# Nanobody mutations at the interface with a YdgH/BhsA/McbA-like protein

The target is a YdgH/BhsA/McbA-like domain-containing protein from Enterobacterales.

Target sequence: MIRAAGWITLLSLTSFSAFSSTEIKRSETEKYQHAGHISVSGEHSAEEAMLALHRKTDIAGADVFSVIRLTTSGDGNKWSANAVIYKTR

Starting nanobody, numbered sequentially along the chain: DVQLVESGGGLVQPGGSLRLSCAASESDSSGYLMAWYRQGPGEQRELVAVITDGGSATYADSVKGRFTISRDNAKNMVYLLMSNLRPEDTAVYYCNRILSTPWGQGTQVTVSS

All structures are models, and the effects on binding are computed estimates that have not been tested by experiment.

## The binder's CDR loops and the target's E23–R26 segment

Binding with S30I is predicted to improve. In CDR1, S30 only grazes target K25, and I30 makes no lasting contact with the target. The new interaction lies in CDR2, where binder D53 forms a hydrogen bond to the backbone of target R26. The benefit may therefore be indirect, with the branched isoleucine influencing how the loops settle. S30I is carried forward into the running best.

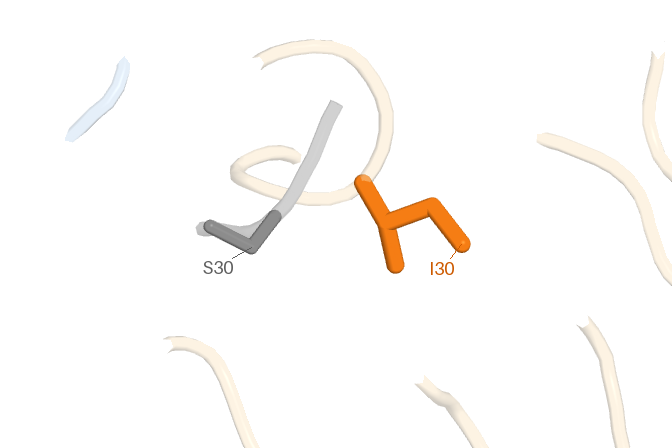
S30I, with no target residue close enough to draw; in the close-ups, old side chains are gray, new ones orange and target residues blue. In every panel, a dashed line is a polar contact in that particular model; the text follows the consensus of the predictions, so the two can differ.

Predicted affinity for the target after S56K and R97S together: greatly reduced. Before the change, S56 in CDR2 lightly touches target I68 and R69, while R97 in CDR3 forms a salt bridge with target E23. The mutant cannot be placed on the target with confidence, so its contacts are unknown. A lysine beside target R69 could be repelled, and serine cannot keep the salt bridge, but the two effects are not separated. Neither mutation is retained.

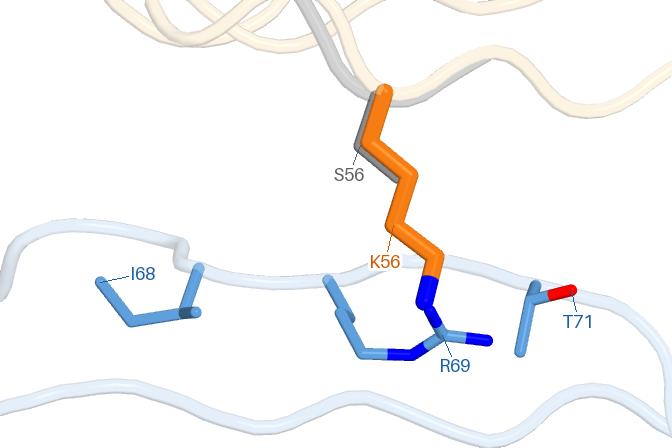
S56K, with the mutant laid onto the earlier design's pose, beside target I68, R69 and T71.

The L33T/I98L mutant is expected to bind the target more tightly than the running best. In CDR1, L33 packs against target M50, V67 and L70, and its backbone hydrogen-bonds to target E23. T33 keeps the backbone bond and the M50 contact, exchanging the other packing for a side-chain hydrogen bond to E23. In CDR3, I98 rests on target E47 and M50, whereas L98 rests on A46 and M50.

Elsewhere, binder Y37 gains packing against target E47, and binder R97 loses its salt bridge. A hydroxyl is a plausible partner for the E23 carboxylate, although this mutant alone cannot divide the credit. Both mutations join the running best.

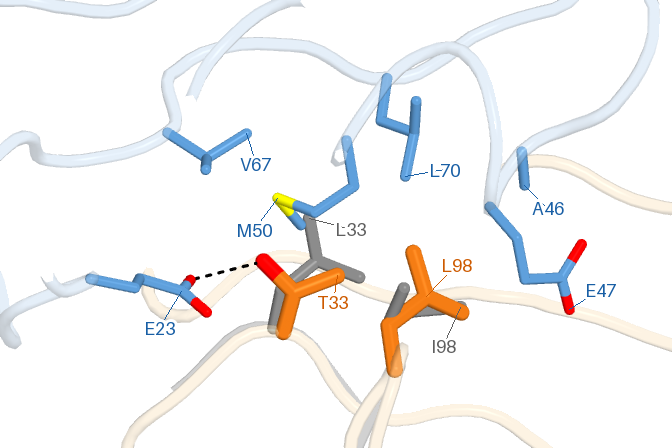
L33T and I98L among target E23, A46, E47, M50, V67 and L70.

## CDR2 and CDR3 along the target's strands and helices

Binding with T58N worsens in the model. In CDR2, T58 hydrogen-bonds to target T71 and to the backbone of L70, and packs against T71 and W79. N58 preserves all of this except the bond to the L70 backbone. The short reach of the threonine hydroxyl probably suits this strand better than a longer amide does, and T58 stays.

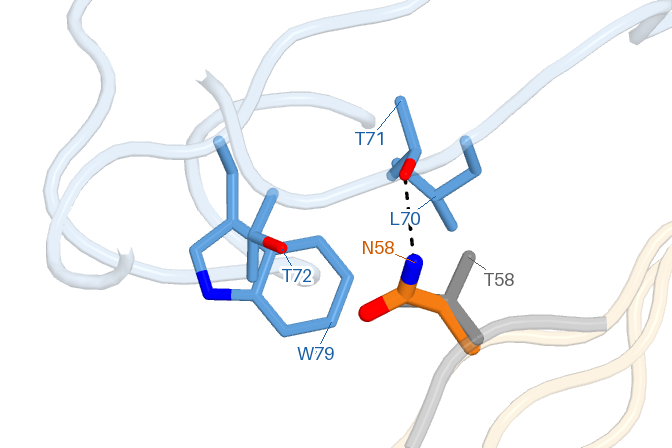
T58N beside target L70, T71, T72 and W79.

Computed affinity for the target after V50I: reduced. Valine and isoleucine at this CDR2 position both pack against target L70 and W79, so the additional carbon finds no new partner. Binder Y37 also stops packing on target E47. The hydrophobic patch may have room only for valine, though the contacts do not establish crowding. V50 is kept.

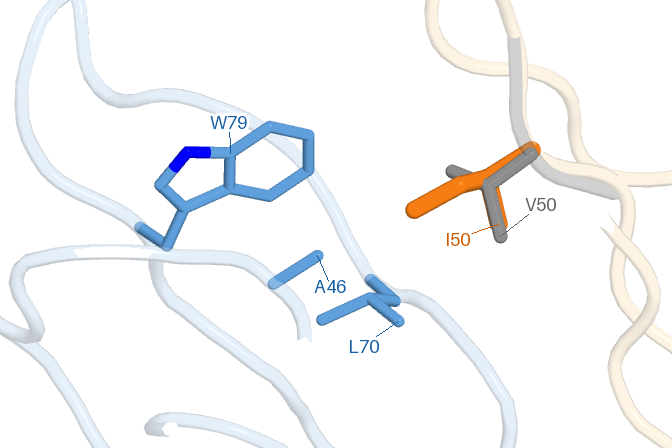
V50I near target A46, L70 and W79.

The R97E/P102D mutant should, by prediction, bind about as well as the running best. In CDR3, R97 now only brushes target E23, and E97 has no stable contact. Neither proline nor aspartate at binder position 102 engages the target. Packing between binder Y37 and target E47 is lost here too, without evident cost. Tolerance of a charge reversal suggests that position 97 contributes little in this design. The pair is not carried forward.

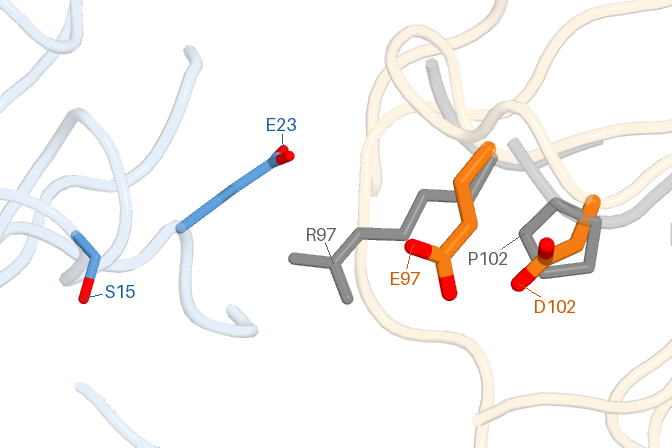
R97E and P102D, shown with target S15 and E23.

Binding with G54V and S56N together is predicted to hold. In CDR2, G54 has only marginal contact with target R26, whereas V54 packs against R26 and I68. S56 skims target I68 and R69, whereas N56 packs on R69 and hydrogen-bonds to the L70 backbone. Binder Y37 again loses its packing on target E47. The added contacts bring no net benefit, perhaps because the cost of ordering and desolvating the side chains offsets them. Neither mutation is adopted.

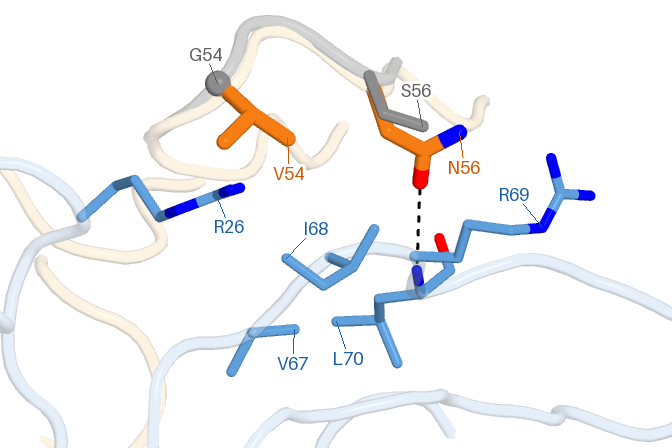
G54V and S56N against target R26, V67, I68, R69 and L70.

Modeled affinity for the target after V50I combined with D53E: reduced. Like valine, I50 packs on target L70 and W79. In CDR2, D53 packs on target K25 and hydrogen-bonds to the R26 backbone. The longer E53 keeps these contacts and adds packing and a salt bridge with R26, while binder Y37 loses its packing on target E47. Since V50I is unfavorable alone, it may account for the decline, and the new salt bridge does not rescue it. Both mutations are dropped.

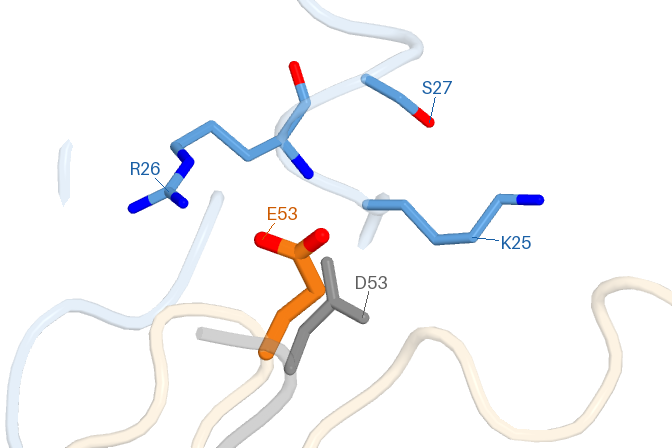
D53E beside target K25, R26 and S27.

The L98I mutant is expected to bind the target about as tightly as the running best. This mutation restores the starting residue in CDR3. L98 packs against target A46 and M50, and I98 against M50 alone, so either aliphatic isomer appears adequate on this helix. The result also points to L33T as the main source of the earlier gain from L33T/I98L. L98 remains in place.

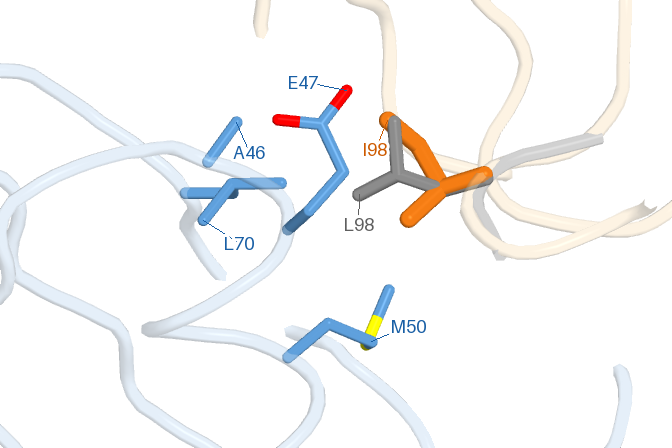
L98I near target A46, E47, M50 and L70.

Binding with R97K is essentially unchanged in the model. Both arginine and lysine make only glancing contact with target E23. As the mutant containing R97E also suggests, the charge at this CDR3 position seems to matter little once the salt bridge is absent. R97 is retained.

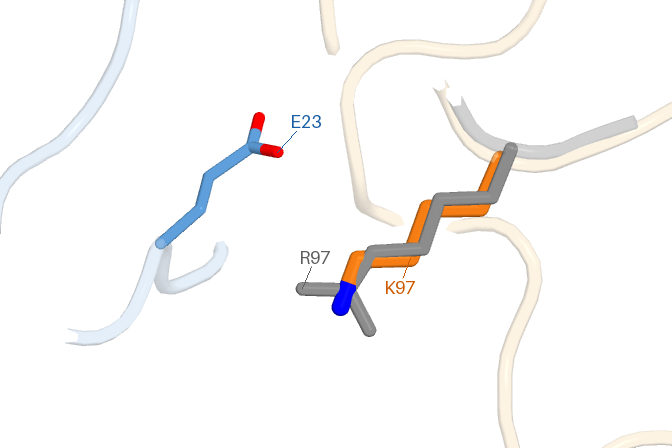
R97K beside target E23.

## The CDR2 tip and CDR1 around target K25, R26 and V67

Predicted affinity for the target after D53N: about the same. D53 packs on target K25 and hydrogen-bonds to the R26 backbone. The neutral N53 instead packs on target R26, bonds to it through its own backbone, and forms hydrogen bonds with S66 and the I24 backbone.

The neighboring binder residue T52 gains packing on target V67 and I68 and a hydrogen bond to the I68 backbone, while binder Y37 loses packing on target E47. The negative charge thus appears dispensable, but the rearrangement offers no net advantage and D53N is not adopted.

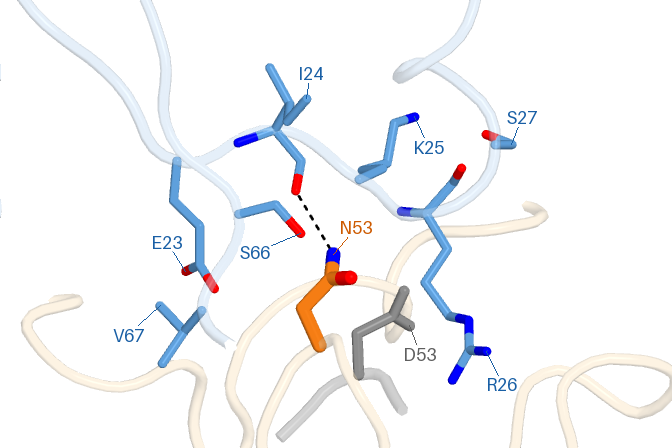
D53N among target E23, I24, K25, R26, S27, S66 and V67.

The S56I mutant is predicted to bind about as well as the running best. S56 lightly touches target I68 and R69, and I56 is similarly loose against I68 and T71, so the hydrophobic side chain apparently finds no pocket. Binder T58 loses its hydrogen bond to target T71 without a clear penalty. Together with T58N, this suggests that the bond from T58 to the L70 backbone is the more important one. S56 stays.

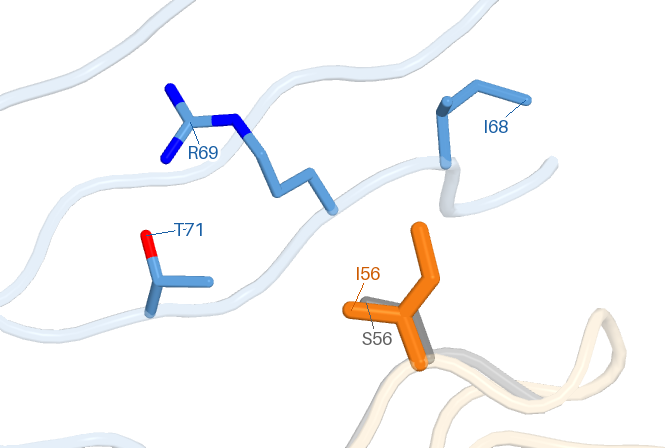
S56I near target I68, R69 and T71.

Binding with G54L is expected to hold. Where glycine just reaches target R26, leucine packs against R26 and I68, as valine does in the G54V/S56N mutant. There is evidently room at this CDR2 position, but covering this partly polar surface seems to earn little. G54 is kept.

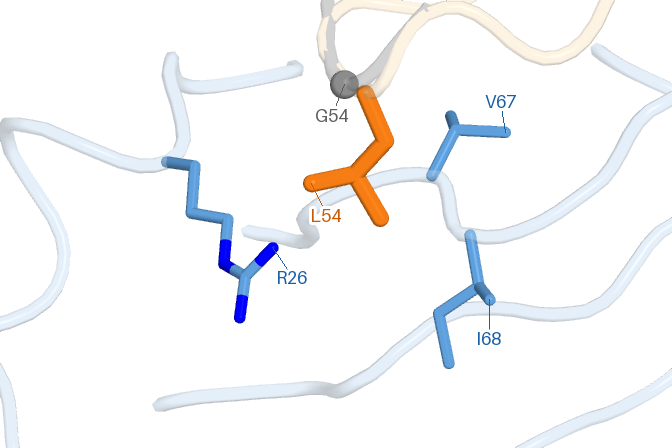
G54L against target R26, V67 and I68.

Computed affinity for the target after D28E: essentially unchanged. In CDR1, D28 forms a salt bridge with target K25, whereas E28 makes no persistent contact. Binder Y37 also loses its packing on target E47. The salt bridge may be worth little by itself, or glutamate may preserve a looser attraction to the lysine. D28 remains.

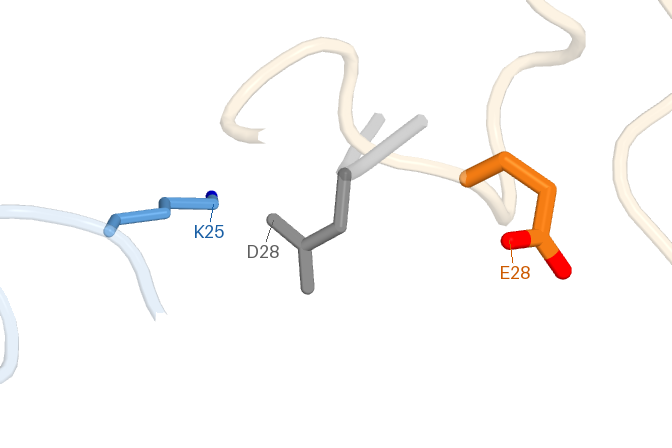
D28E beside target K25.

The D53S mutant should bind the target more tightly than the running best, according to the model. D53 lies against target K25 and bonds to the R26 backbone, whereas S53 hydrogen-bonds to target E23 and the V67 backbone. Binder T52 gains packing on target V67 and hydrogen bonds to the backbones of V67 and I68.

A small, neutral hydroxyl probably lets CDR2 settle against the strand. Asparagine also recruits T52, but without these bonds to V67, which may explain its neutral result. Packing of binder Y37 on target E47 is lost even here, so that contact is a poor guide to the outcome. D53S enters the running best.

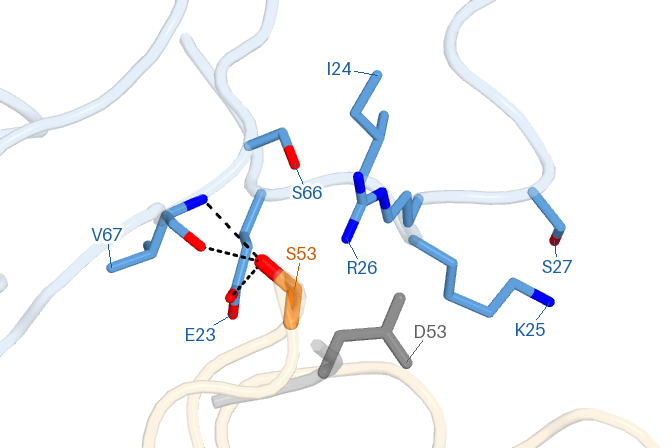
D53S among target E23, I24, K25, R26, S27, S66 and V67.

Binding with G31R is predicted to worsen sharply. Glycine and arginine at this CDR1 position both make only faint contact with target K25, and the losses appear elsewhere. Binder D28 gives up its salt bridge and backbone hydrogen bond to K25, and binder T52 its bond to the target V67 backbone. Binder S53 gains a bond to the target R26 backbone, which does not compensate. A side chain here may distort CDR1, and G31 is retained.

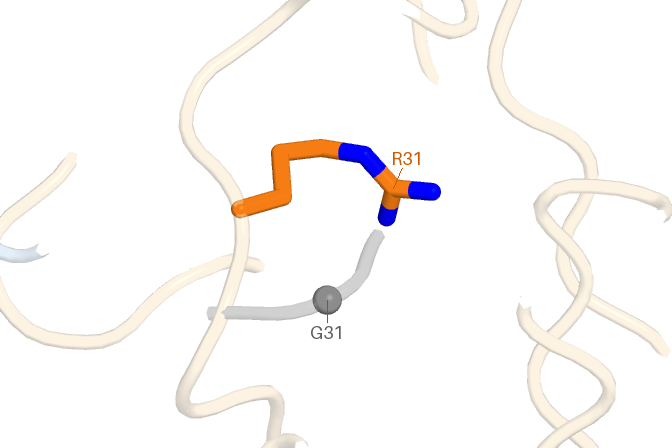
G31R, with the old binder laid onto the new pose and no target residue close enough to draw.

Modeled affinity for the target after G31L: greatly reduced. Like glycine, leucine scarcely touches target K25. Binder D28 loses its backbone hydrogen bond to K25, and binder T52 loses its bonds to the backbones of target V67 and I68. Because charged and neutral side chains both carry a large penalty, the likely cause is bulk or the loss of a backbone conformation that favors glycine. G31 stays.

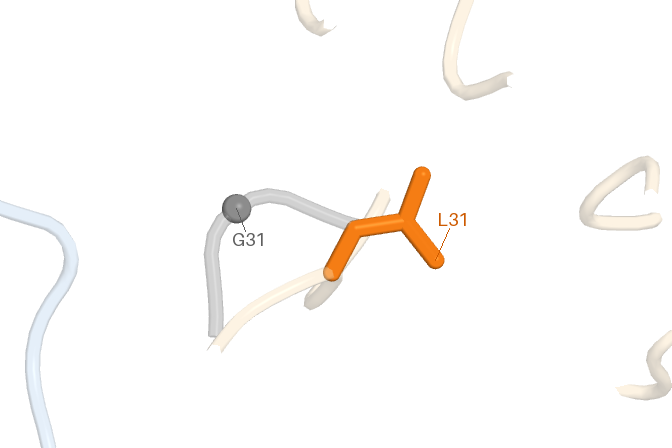
G31L, with the old binder laid onto the new pose and no target residue near enough to appear.

The D28I mutant is expected to bind the target less tightly than the running best. D28 now holds target K25 through both a salt bridge and a backbone hydrogen bond, whereas I28 has no lasting contact. Binder S29 begins to pack on K25, but binder T52 loses its bond to the target V67 backbone. The tolerance of glutamate, albeit in an earlier design, suggests that an acidic or polar residue suits this site better than a hydrophobic one. D28 is kept.

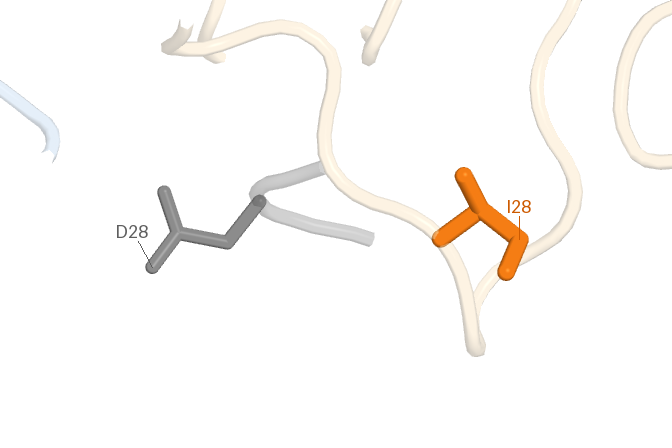
D28I, with the old binder laid onto the new pose and no target residue within drawing range.

## The assembled interface

The best design overall carries S30I, L33T, D53S and I98L. It is predicted to bind far better than the starting nanobody, and its interface is modeled with confidence.

Final sequence: DVQLVESGGGLVQPGGSLRLSCAASESDSIGYTMAWYRQGPGEQRELVAVITSGGSATYADSVKGRFTISRDNAKNMVYLLMSNLRPEDTAVYYCNRLLSTPWGQGTQVTVSS

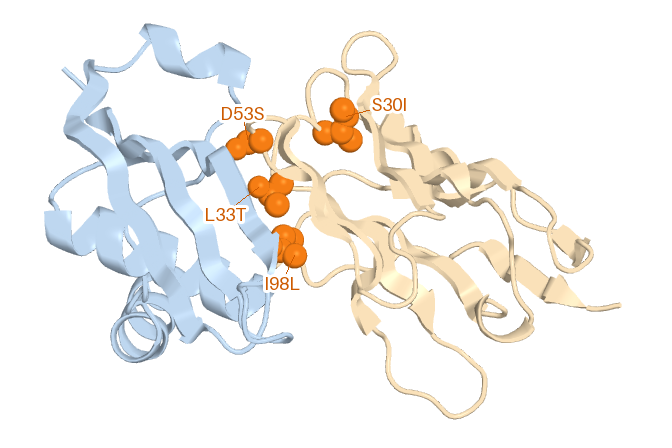
The whole final complex, with the target in pale blue, the binder in pale orange and side chains that differ from the start as orange spheres.

## What the target wants from a binder

The predictions favor small hydroxyl-bearing residues at the polar sites. Binder T33 and S53 both hydrogen-bond to target E23. Along the target's V67–L70 strand, binder T52, S53, T58 and the backbone of G54 form hydrogen bonds to the main chain. Target K25 is best served by an acidic residue at binder position 28, and binder Y32 covers target E23–K25.

At the hydrophobic sites, the models favor valine at binder position 50, against target L70 and W79, and either leucine or isoleucine at position 98, against target M50. Binder L47 packs on target W79, L99 packs on target E47, M50 and L51, and Y37 hydrogen-bonds to target E47. These residues, like Y32 and T52, are never mutated, so their roles rest on modeled contacts alone.

Away from direct contact, the predictions favor isoleucine over serine at binder position 30 and strongly favor glycine over bulky residues at 31. They argue against isoleucine at 28 or 50, asparagine at 58, and the combination of S56K with R97S. Extra packing at position 54 brings no computed gain, and position 97 appears indifferent to charge once T33 engages target E23.